Design review of a minibinder for a Streptomyces DUF3558 domain-containing protein

The site on this DUF3558 domain-containing protein from Streptomyces poses a problem of mixed chemistry. Its exposed strands and loops set aromatic and aliphatic side chains among acids and arginines, so a binder must cover nonpolar surface without stranding the neighboring charges. All structures and outcomes here are computed, and none reflects a measured affinity.

Target sequence: MSNVRAKVMATTALLAVSSMVTGCGGSGEREYALPETLCGVDMAEELYEPLFPPGSELDVAQSFERFDSQPTRWCRVLVDEEIVLNADAAGGDGFEDAGTESRGLDMADAESVSGEFEAVVWPGVAMATAACAVPGPGGHNYIDQLTLVLETEHPGDEDESRRVLADVIQPLFAGALEMTPCEENAVR

Starting binder: MNLKEKIREIVEKYKDDSEKKLEKLKELLDEKLPKGISFLIEEYEDDINIFVFKDDNLIAIISINEFESGGKIYIFVIVIFKGKAKFFNKL

Backbone model:
């Protein structure tokens, strides 16, 4: 009826209209406040804002701020009960071990990210790594190399995703590393 | 069902019974891990870490983290390889 025709007729305005209607697919607005930190890490909010979609309810669960000897620190961000961001900081042997089997990532497709730490991005995924030794059981280390994997559902555009992740991965990893009791300051 | 899915099922089923949860995890690992592999399980408030050894060398860590959101429990199982434990991918 007229509402249907308005939507169809808005094709003339909607050959212009898609700019407004695009937001309706996800409720159109972010009705929740962005978190003050990303996974407990301080950085400019503008860097991570594009990772947070329209929706009604935000929930964050994370262990990055715990200063213990666990082999993994993690962050899970949900909007409307859907995971939109996962971050995992774990004691693995670099990018190949962190990304190969379960993620289907090819290092040949990775783009390097400039900054303090060795880092790479794909659409929806970023990684950074650095040396870090944390003592663990039986004379072994929980961590010999700290590797952070950041997985995000947004932004959906591949080029935009790479750009946003390239801006976020370095400060996020710097914070995760600082929160990790690497050998130099570790209590044995 | 693969090892990670079986671990998730046990953790979810026995979330309120730590003793039974650990018993079932040990039974599963004894069944599925190759001969000559040993393990140690450490349980924390939100995490379980399983250290996997071959001949006293740490070869992998299975990290299990859980959290509650909106009345639902989410369980993530992450395998951290120490270089030579790719057989986990086949379990």
């Amino acid at each position: 009826m007229s509402n249907v025709r308005a939507k169809v007729m808005a094709t003339t305005a909607l050959l212009a209209v898609s700019s407004m209607v695009t937001g309706c697919g996800g409720s159109g607005e972010r009705e929740y406040a962005l978190p003050e930190t990303l996974c407990g890490v301080d950085m400019a909010e503008e860097l991570y804002e594009p990772l947070f979609p329209p929706g009604s309810e935000l929930d964050v669960a994370q262990s990055f701020e715990r200063f213990d000897s666990q082999p993994t620190r993690w962050c899970r961000v949900l909007v409307d009960e859907e995971i939109v961001l996962n971050a995992d900081a774990a004691g693995g042997d670099g990018f190949e071990d962190a990304g190969t089997e379960s993620r289907g990532l090819d290092m040949a497709d990775a783009e390097s990210v400039s900054g303090e730490f060795e880092a790479v991005v794909w659409p929806g995924v970023a990684m950074a790594t650095a040396a870090c030794a944390v003592p663990g059981p039986g004379g072994h280390n929980y961590i010999d190399q700290l590797t952070l994997v950041l997985e995000t559902e947004h932004p959906g555009d591949e080029d935009e995703s790479r750009r946003v992740l390239a801006d976020v991965i370095q400060p996020l990893f710097a914070g995760a590393l600082e929160m990790t009791p690497c050998e130099e300051n570790a209590v044995r | 069902m693969n090892l990670k899915e079986k671990i998730r099922e046990i953790v979810e089923k026995y979330k309120d019974d730590s003793e039974k949860k650990l018993e079932k995890l040990k039974e599963l690992l004894d069944e599925k891990l190759p001969k000559g592999i040993s393990f140690l399980i450490e349980e924390y408030e939100d995490d379980i870490n399983i250290f996997v050894f071959k001949d006293d060398n740490l070869i992998a860590i299975i990290s299990i983290n859980e959290f509650e959101s909106g009345g639902k429990i989410y369980i993530f199982v992450i395998v951290i390889f120490k270089g030579k434990a790719k057989f986990f991918n086949k379990l």

The starting binder meets the target mainly through its own strands. Each trial is compared with the reference, the best design so far, which is initially this starting sequence. Substitutions always refer to the binder.

Trial 1 makes N57→H, which is predicted to be binding-neutral. This position on the third strand only grazes target H140, whether it holds asparagine or histidine, so the ring appears to find nothing new to do. The reference stays.

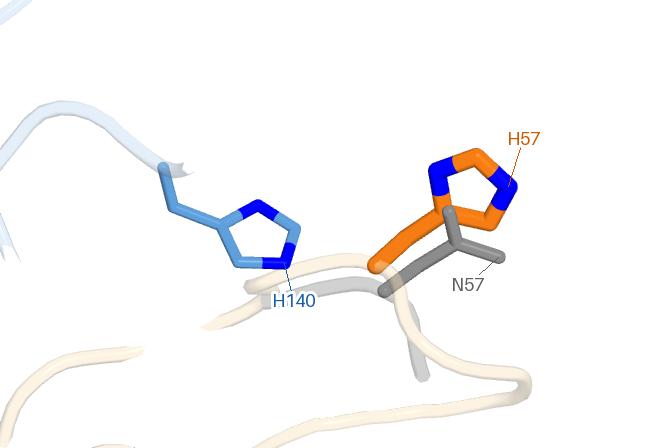
N57→H near target H140, with the old side chain in gray, the new one in orange and target residues in blue. The close-ups each come from a single predicted structure, whose polar contacts are dashed; the description keeps to bonds found in a majority of the models.

Trial 2 applies L40→F/E42→D/D46→E/S63→M, a set predicted to be about neutral for binding. The pose shifts. Binder F40 adds target Y142 to its packing against target P137, while the shortened acid at 42 exchanges a hydrogen bond to target Y142 for a backbone one with target Q70. Binder E46 loses the salt bridge to target R66, and M63 gives up the hydrogen bond to target T72 but packs against it and target W74. Gains and losses may cancel, and the set is not kept.

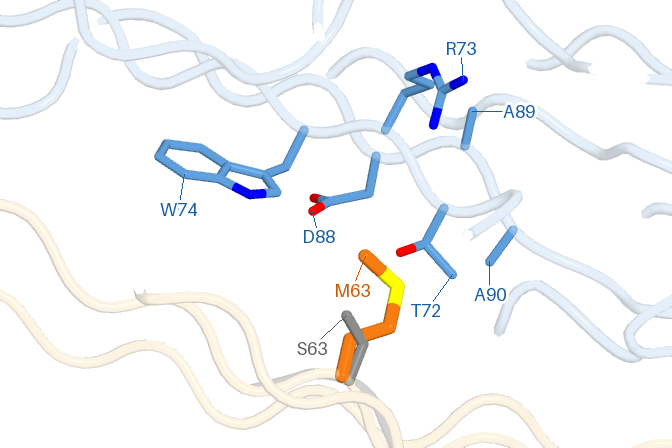
S63→M with target T72 and W74, the old binder laid onto the new pose.

Trial 3 makes F53→Y/F67→L/G70→M/F81→M, likely a far poorer binder than the reference. No reliable complex is predicted, so there are no new contacts to read. In the reference, binder F53 rests on target H140, and binder F67 covers target A61, W74, R76 and L78, whereas binder G70 and F81 only skim the surface. Losing the broad ring at 67 is a plausible cause, but it cannot be separated from the other substitutions.

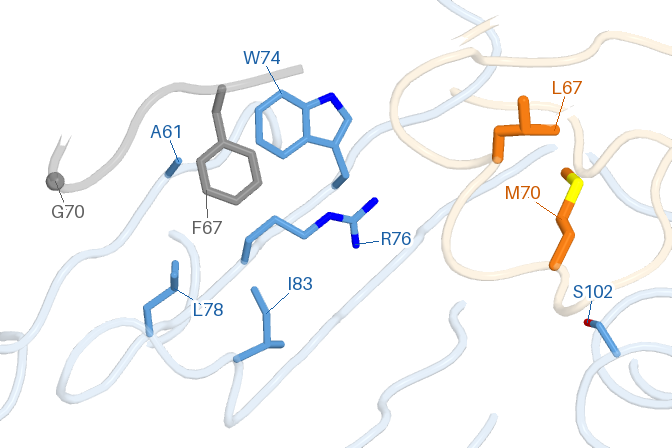
F67→L and G70→M with target A61, W74, R76 and L78, the variant laid onto the earlier design's pose.

In trial 4, the sequence containing D46→R/F51→A/N57→R/F67→R is expected to bind much more loosely. It too has no dependable placement on the target. Arginine at 46 replaces an acid paired with target R66, and arginine at 67 replaces a ring lying against target R76, so both risk repulsion. Alanine at 51 removes the ring that covered target P137 and Y142. Any of these could contribute.

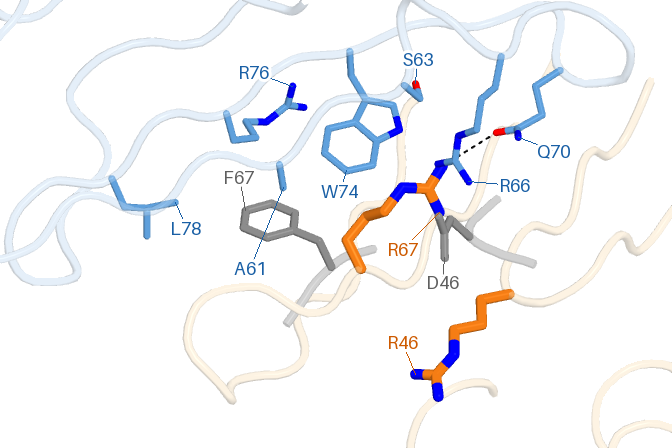
F67→R and D46→R with target R66, W74, R76 and L78.

In trial 5, the I80→V variant is predicted to bind about as well as the reference. Isoleucine on the fourth strand packs against target A90 and G91, and valine retains only G91. Elsewhere, binder I61 gains target Y142 and binder F51 loses target P137. A slightly smaller branched side chain seems tolerable here, but the reference is unchanged.

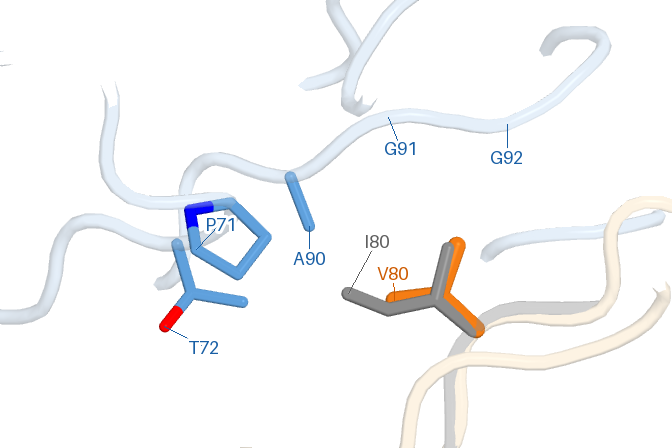
I80→V beside target A90 and G91.

Trial 6 makes Y74→K, which is predicted to hinder binding. The tyrosine, on the fourth strand, packs against target L78. Lysine loses that contact and merely brushes target E81 without forming a salt bridge, and binder I80 loses its contact with target G91. The likely lesson is that a nearby opposite charge does not make up for a ring covering a leucine.

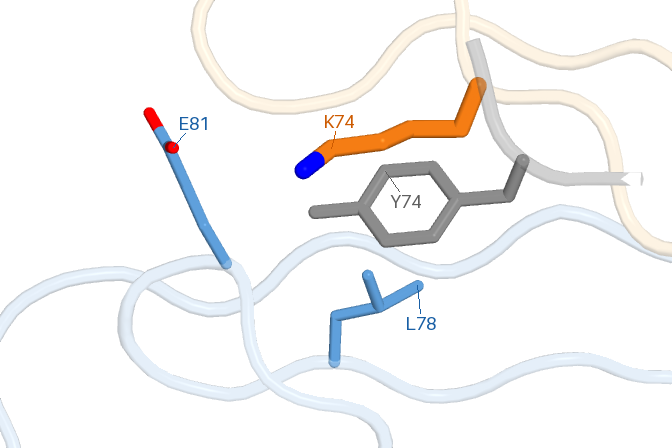
Y74→K with target L78 and E81.

Trial 7 applies D47→G/F76→S/I78→D/I80→N, predicted to be detrimental to binding. Glycine at 47 gives up a salt bridge to target R66 and a hydrogen bond to target W74. On the fourth strand, S76 hydrogen-bonds to target R76, but the phenylalanine it replaces packed against target R76, I83 and N86. Binder D78 puts a negative charge close to target D88, and N80 keeps only the packing on target A90. Lost nonpolar cover and charge repulsion probably both matter, though their shares are unknown.

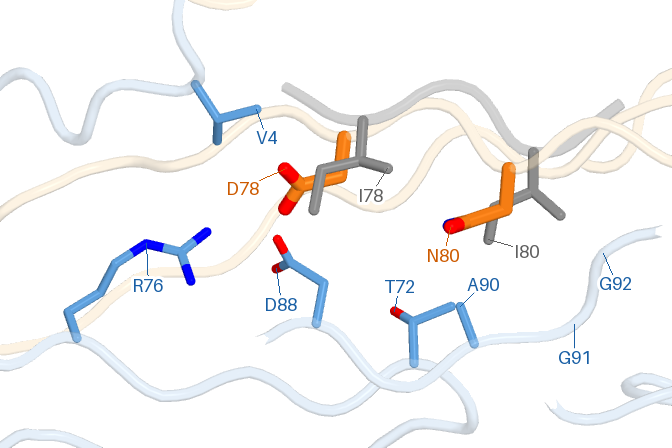
I80→N and I78→D with target D88, A90 and G91.

Trial 8 makes L58→E/I61→Y/N65→A/F76→D, probably a much weaker binder than the reference. The variant cannot be positioned with confidence. All the replaced residues touch the target in the reference: L58 at target H140, I61 at target P71, N65 at target W74 and R76, and F76 at target R76, I83 and N86. Turning packing residues into acids, enlarging 61 and deleting the amide at 65 could each be costly.

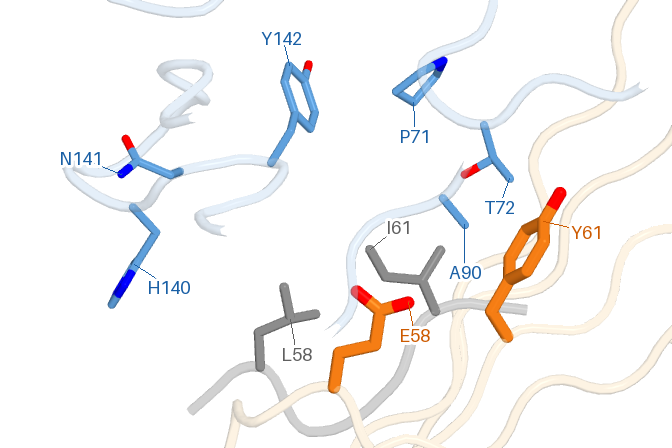
I61→Y and L58→E with target P71, H140 and Y142.

In trial 9, the sequence containing K82→R is expected to bind with essentially unchanged tightness. Both residues in this binder loop donate a hydrogen bond to the backbone of target Y142 and form a salt bridge with target D144. Either long, positive side chain appears to serve, and lysine stays.

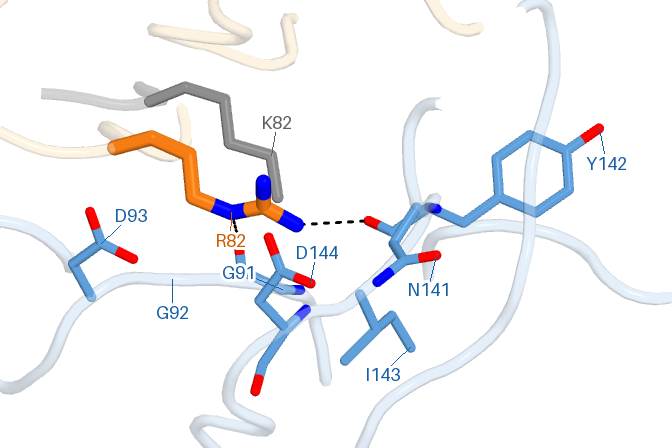
K82→R with target Y142 and D144.

In trial 10, the L40→I/F51→Y/S69→L/F76→R variant is a weaker predicted binder than the reference. Binder I40 still meets target P137, while Y51 keeps only target Y142. Binder L69 trades serine's hydrogen bond to target D59 for packing across target D59, V60, A61 and L78. The new arginine pairs with target D88 but also lies against the like charge of target R76. The pose shifts, and binder N49 and I61 come away from target P71. The arginine is a reasonable suspect, although it is not tested alone.

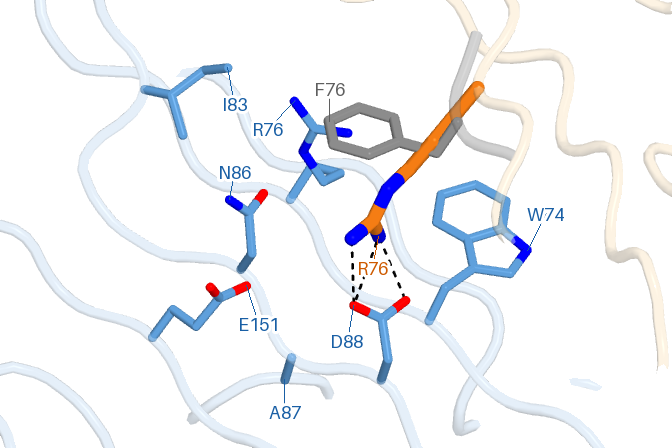
F76→R with target R76, I83, N86 and D88.

Trial 11 makes D56→N, computed to be roughly binding-neutral. This loop residue hydrogen-bonds to target H140 through the backbone both before and after, which may explain why its charge matters little. Binder D47 loses its salt bridge to target R66 without evident cost. The reference still stands.

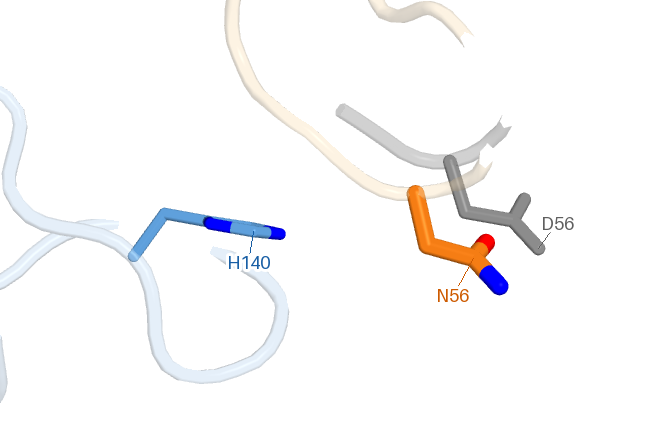
D56→N beside target H140.

Trial 12 applies K82→P, predicted to be harmful to binding. Both links to target Y142 and D144 disappear, and proline makes only glancing contact with target D93. The pose shifts, giving binder K84 a salt bridge to target D97 but taking binder F76 off target N86. Since arginine is tolerated here, the cost probably comes from losing a long, positive hydrogen-bond donor, from proline's backbone constraint, or from both.

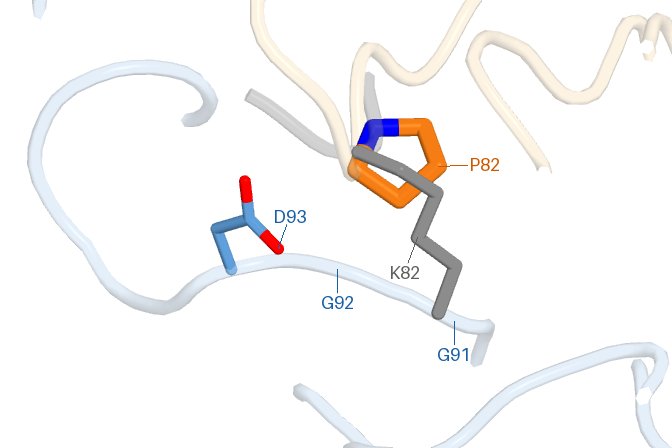
K82→P with target G91, G92 and D93, the old binder laid onto the new pose.

Trial 13 makes E45→G/F51→Y/S69→V/N89→R, likely a better binder than the reference. Loop position 45 has no persistent target contact in either form. Binder Y51 packs on target P71 and Y142, where phenylalanine met target P137 and Y142. Binder V69 replaces the hydrogen bond to target D59 with packing on target D59 and L78. On the binder's third helix, R89 forms a salt bridge with target E101, which asparagine scarcely reached. No substitution can take sole credit, and F51→Y also appears in the unfavorable trial 10. The whole set is carried forward as the new reference.

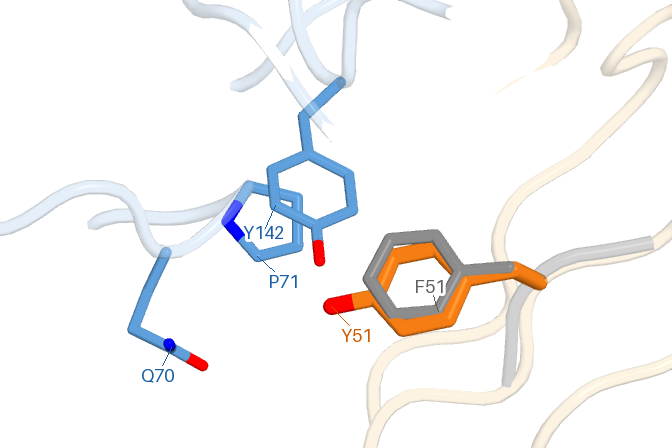
F51→Y with target Q70, P71 and Y142, the old binder laid onto the new pose.

In trial 14, the sequence containing D47→V/D56→S/N65→Q/V69→L is expected to bind far more loosely than this new reference. Binder V47 loses the polar links to target R66 and W74, and S56 loses the backbone hydrogen bond to target H140. Binder Q65 preserves asparagine's contacts, and L69 adds target A61. The pose shifts, however, separating binder F67 from target L78 and breaking the hydrogen bond from binder Y74 to the backbone of target E81. Leucine at 69 accompanies a shifted pose in trial 10 as well, so crowding is possible but unproven. The set is dropped.

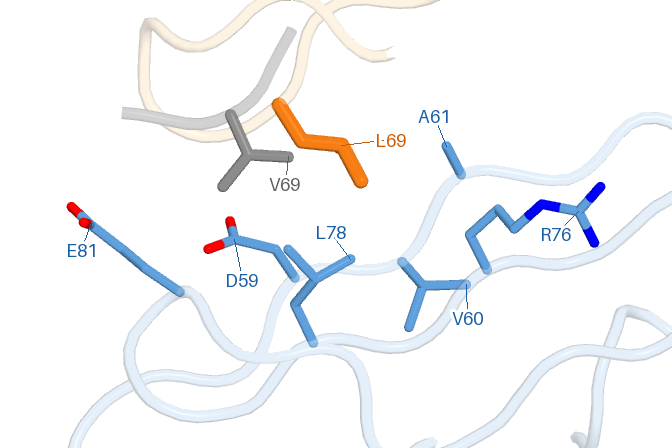
V69→L with target D59, A61 and L78.

In trial 15, the F81→A variant is predicted to be a much stronger binder than the reference. Phenylalanine at the end of the fourth strand only skirts target G92, D93, D97 and S102. Alanine packs against target D97, and the two form a backbone-to-backbone hydrogen bond. Binder G83 also gains a backbone hydrogen bond to target D97, while binder K82 now bonds to the backbone of target G91 and pairs with target D93. The bulky ring apparently held this segment away from the target. The substitution is kept.

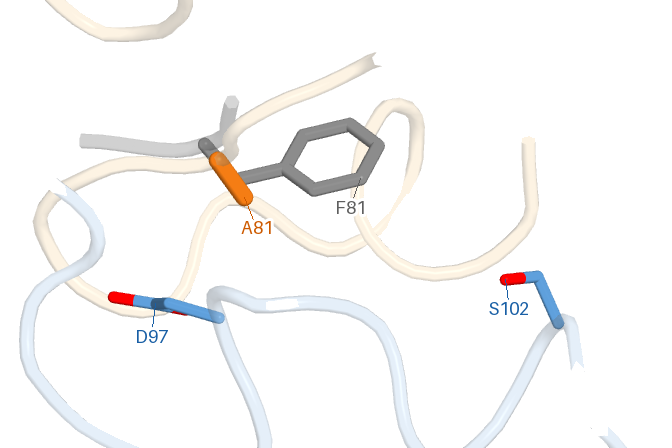
F81→A with target D97 and S102.

The best design overall is this variant, carrying E45→G/F51→Y/S69→V/F81→A/N89→R. It has a confidently modelled interface and is predicted to bind far better than the start.

Final binder: MNLKEKIREIVEKYKDDSEKKLEKLKELLDEKLPKGISFLIEEYGDDINIYVFKDDNLIAIISINEFEVGGKIYIFVIVIAKGKAKFFRKL

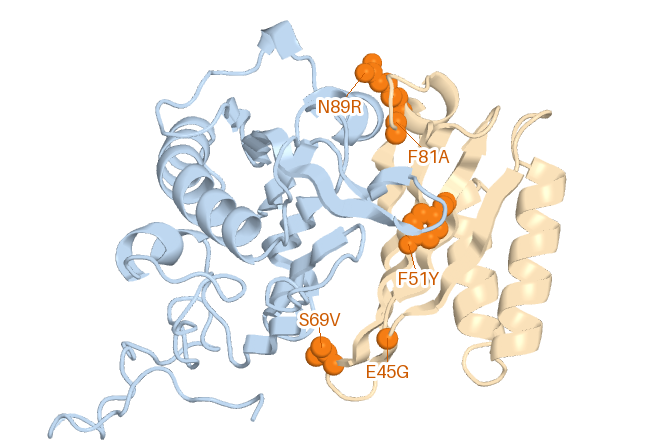
The whole final complex, with the target in pale blue, the binder in pale orange and side chains that differ from the start as orange spheres.

The predictions favor a binder that covers the target's strands with nonpolar side chains and closely approaches its acidic edge. Single substitutions give the clearest guidance: alanine over phenylalanine at binder 81 beside target D97, tyrosine over lysine at 74 against target L78, and a long, positive residue over proline at 82. Isoleucine or valine serves at 80, and the substitutions tried alone at 56 and 57 make little difference.

Combined substitutions and modelled contacts suggest, less firmly, keeping aromatic rings at binder 51, 53, 67 and 76, and aliphatic residues at 61 and 78. They also favor aspartate at 47 for target R66 and W74, an amide at 65 for target R76, valine at 69, and arginine at 89, which in the final model pairs with target E96 and D97. The predictions argue against bulk at 81 and against trading packing residues for charges, particularly arginine beside target R76 or an acid beside target D88.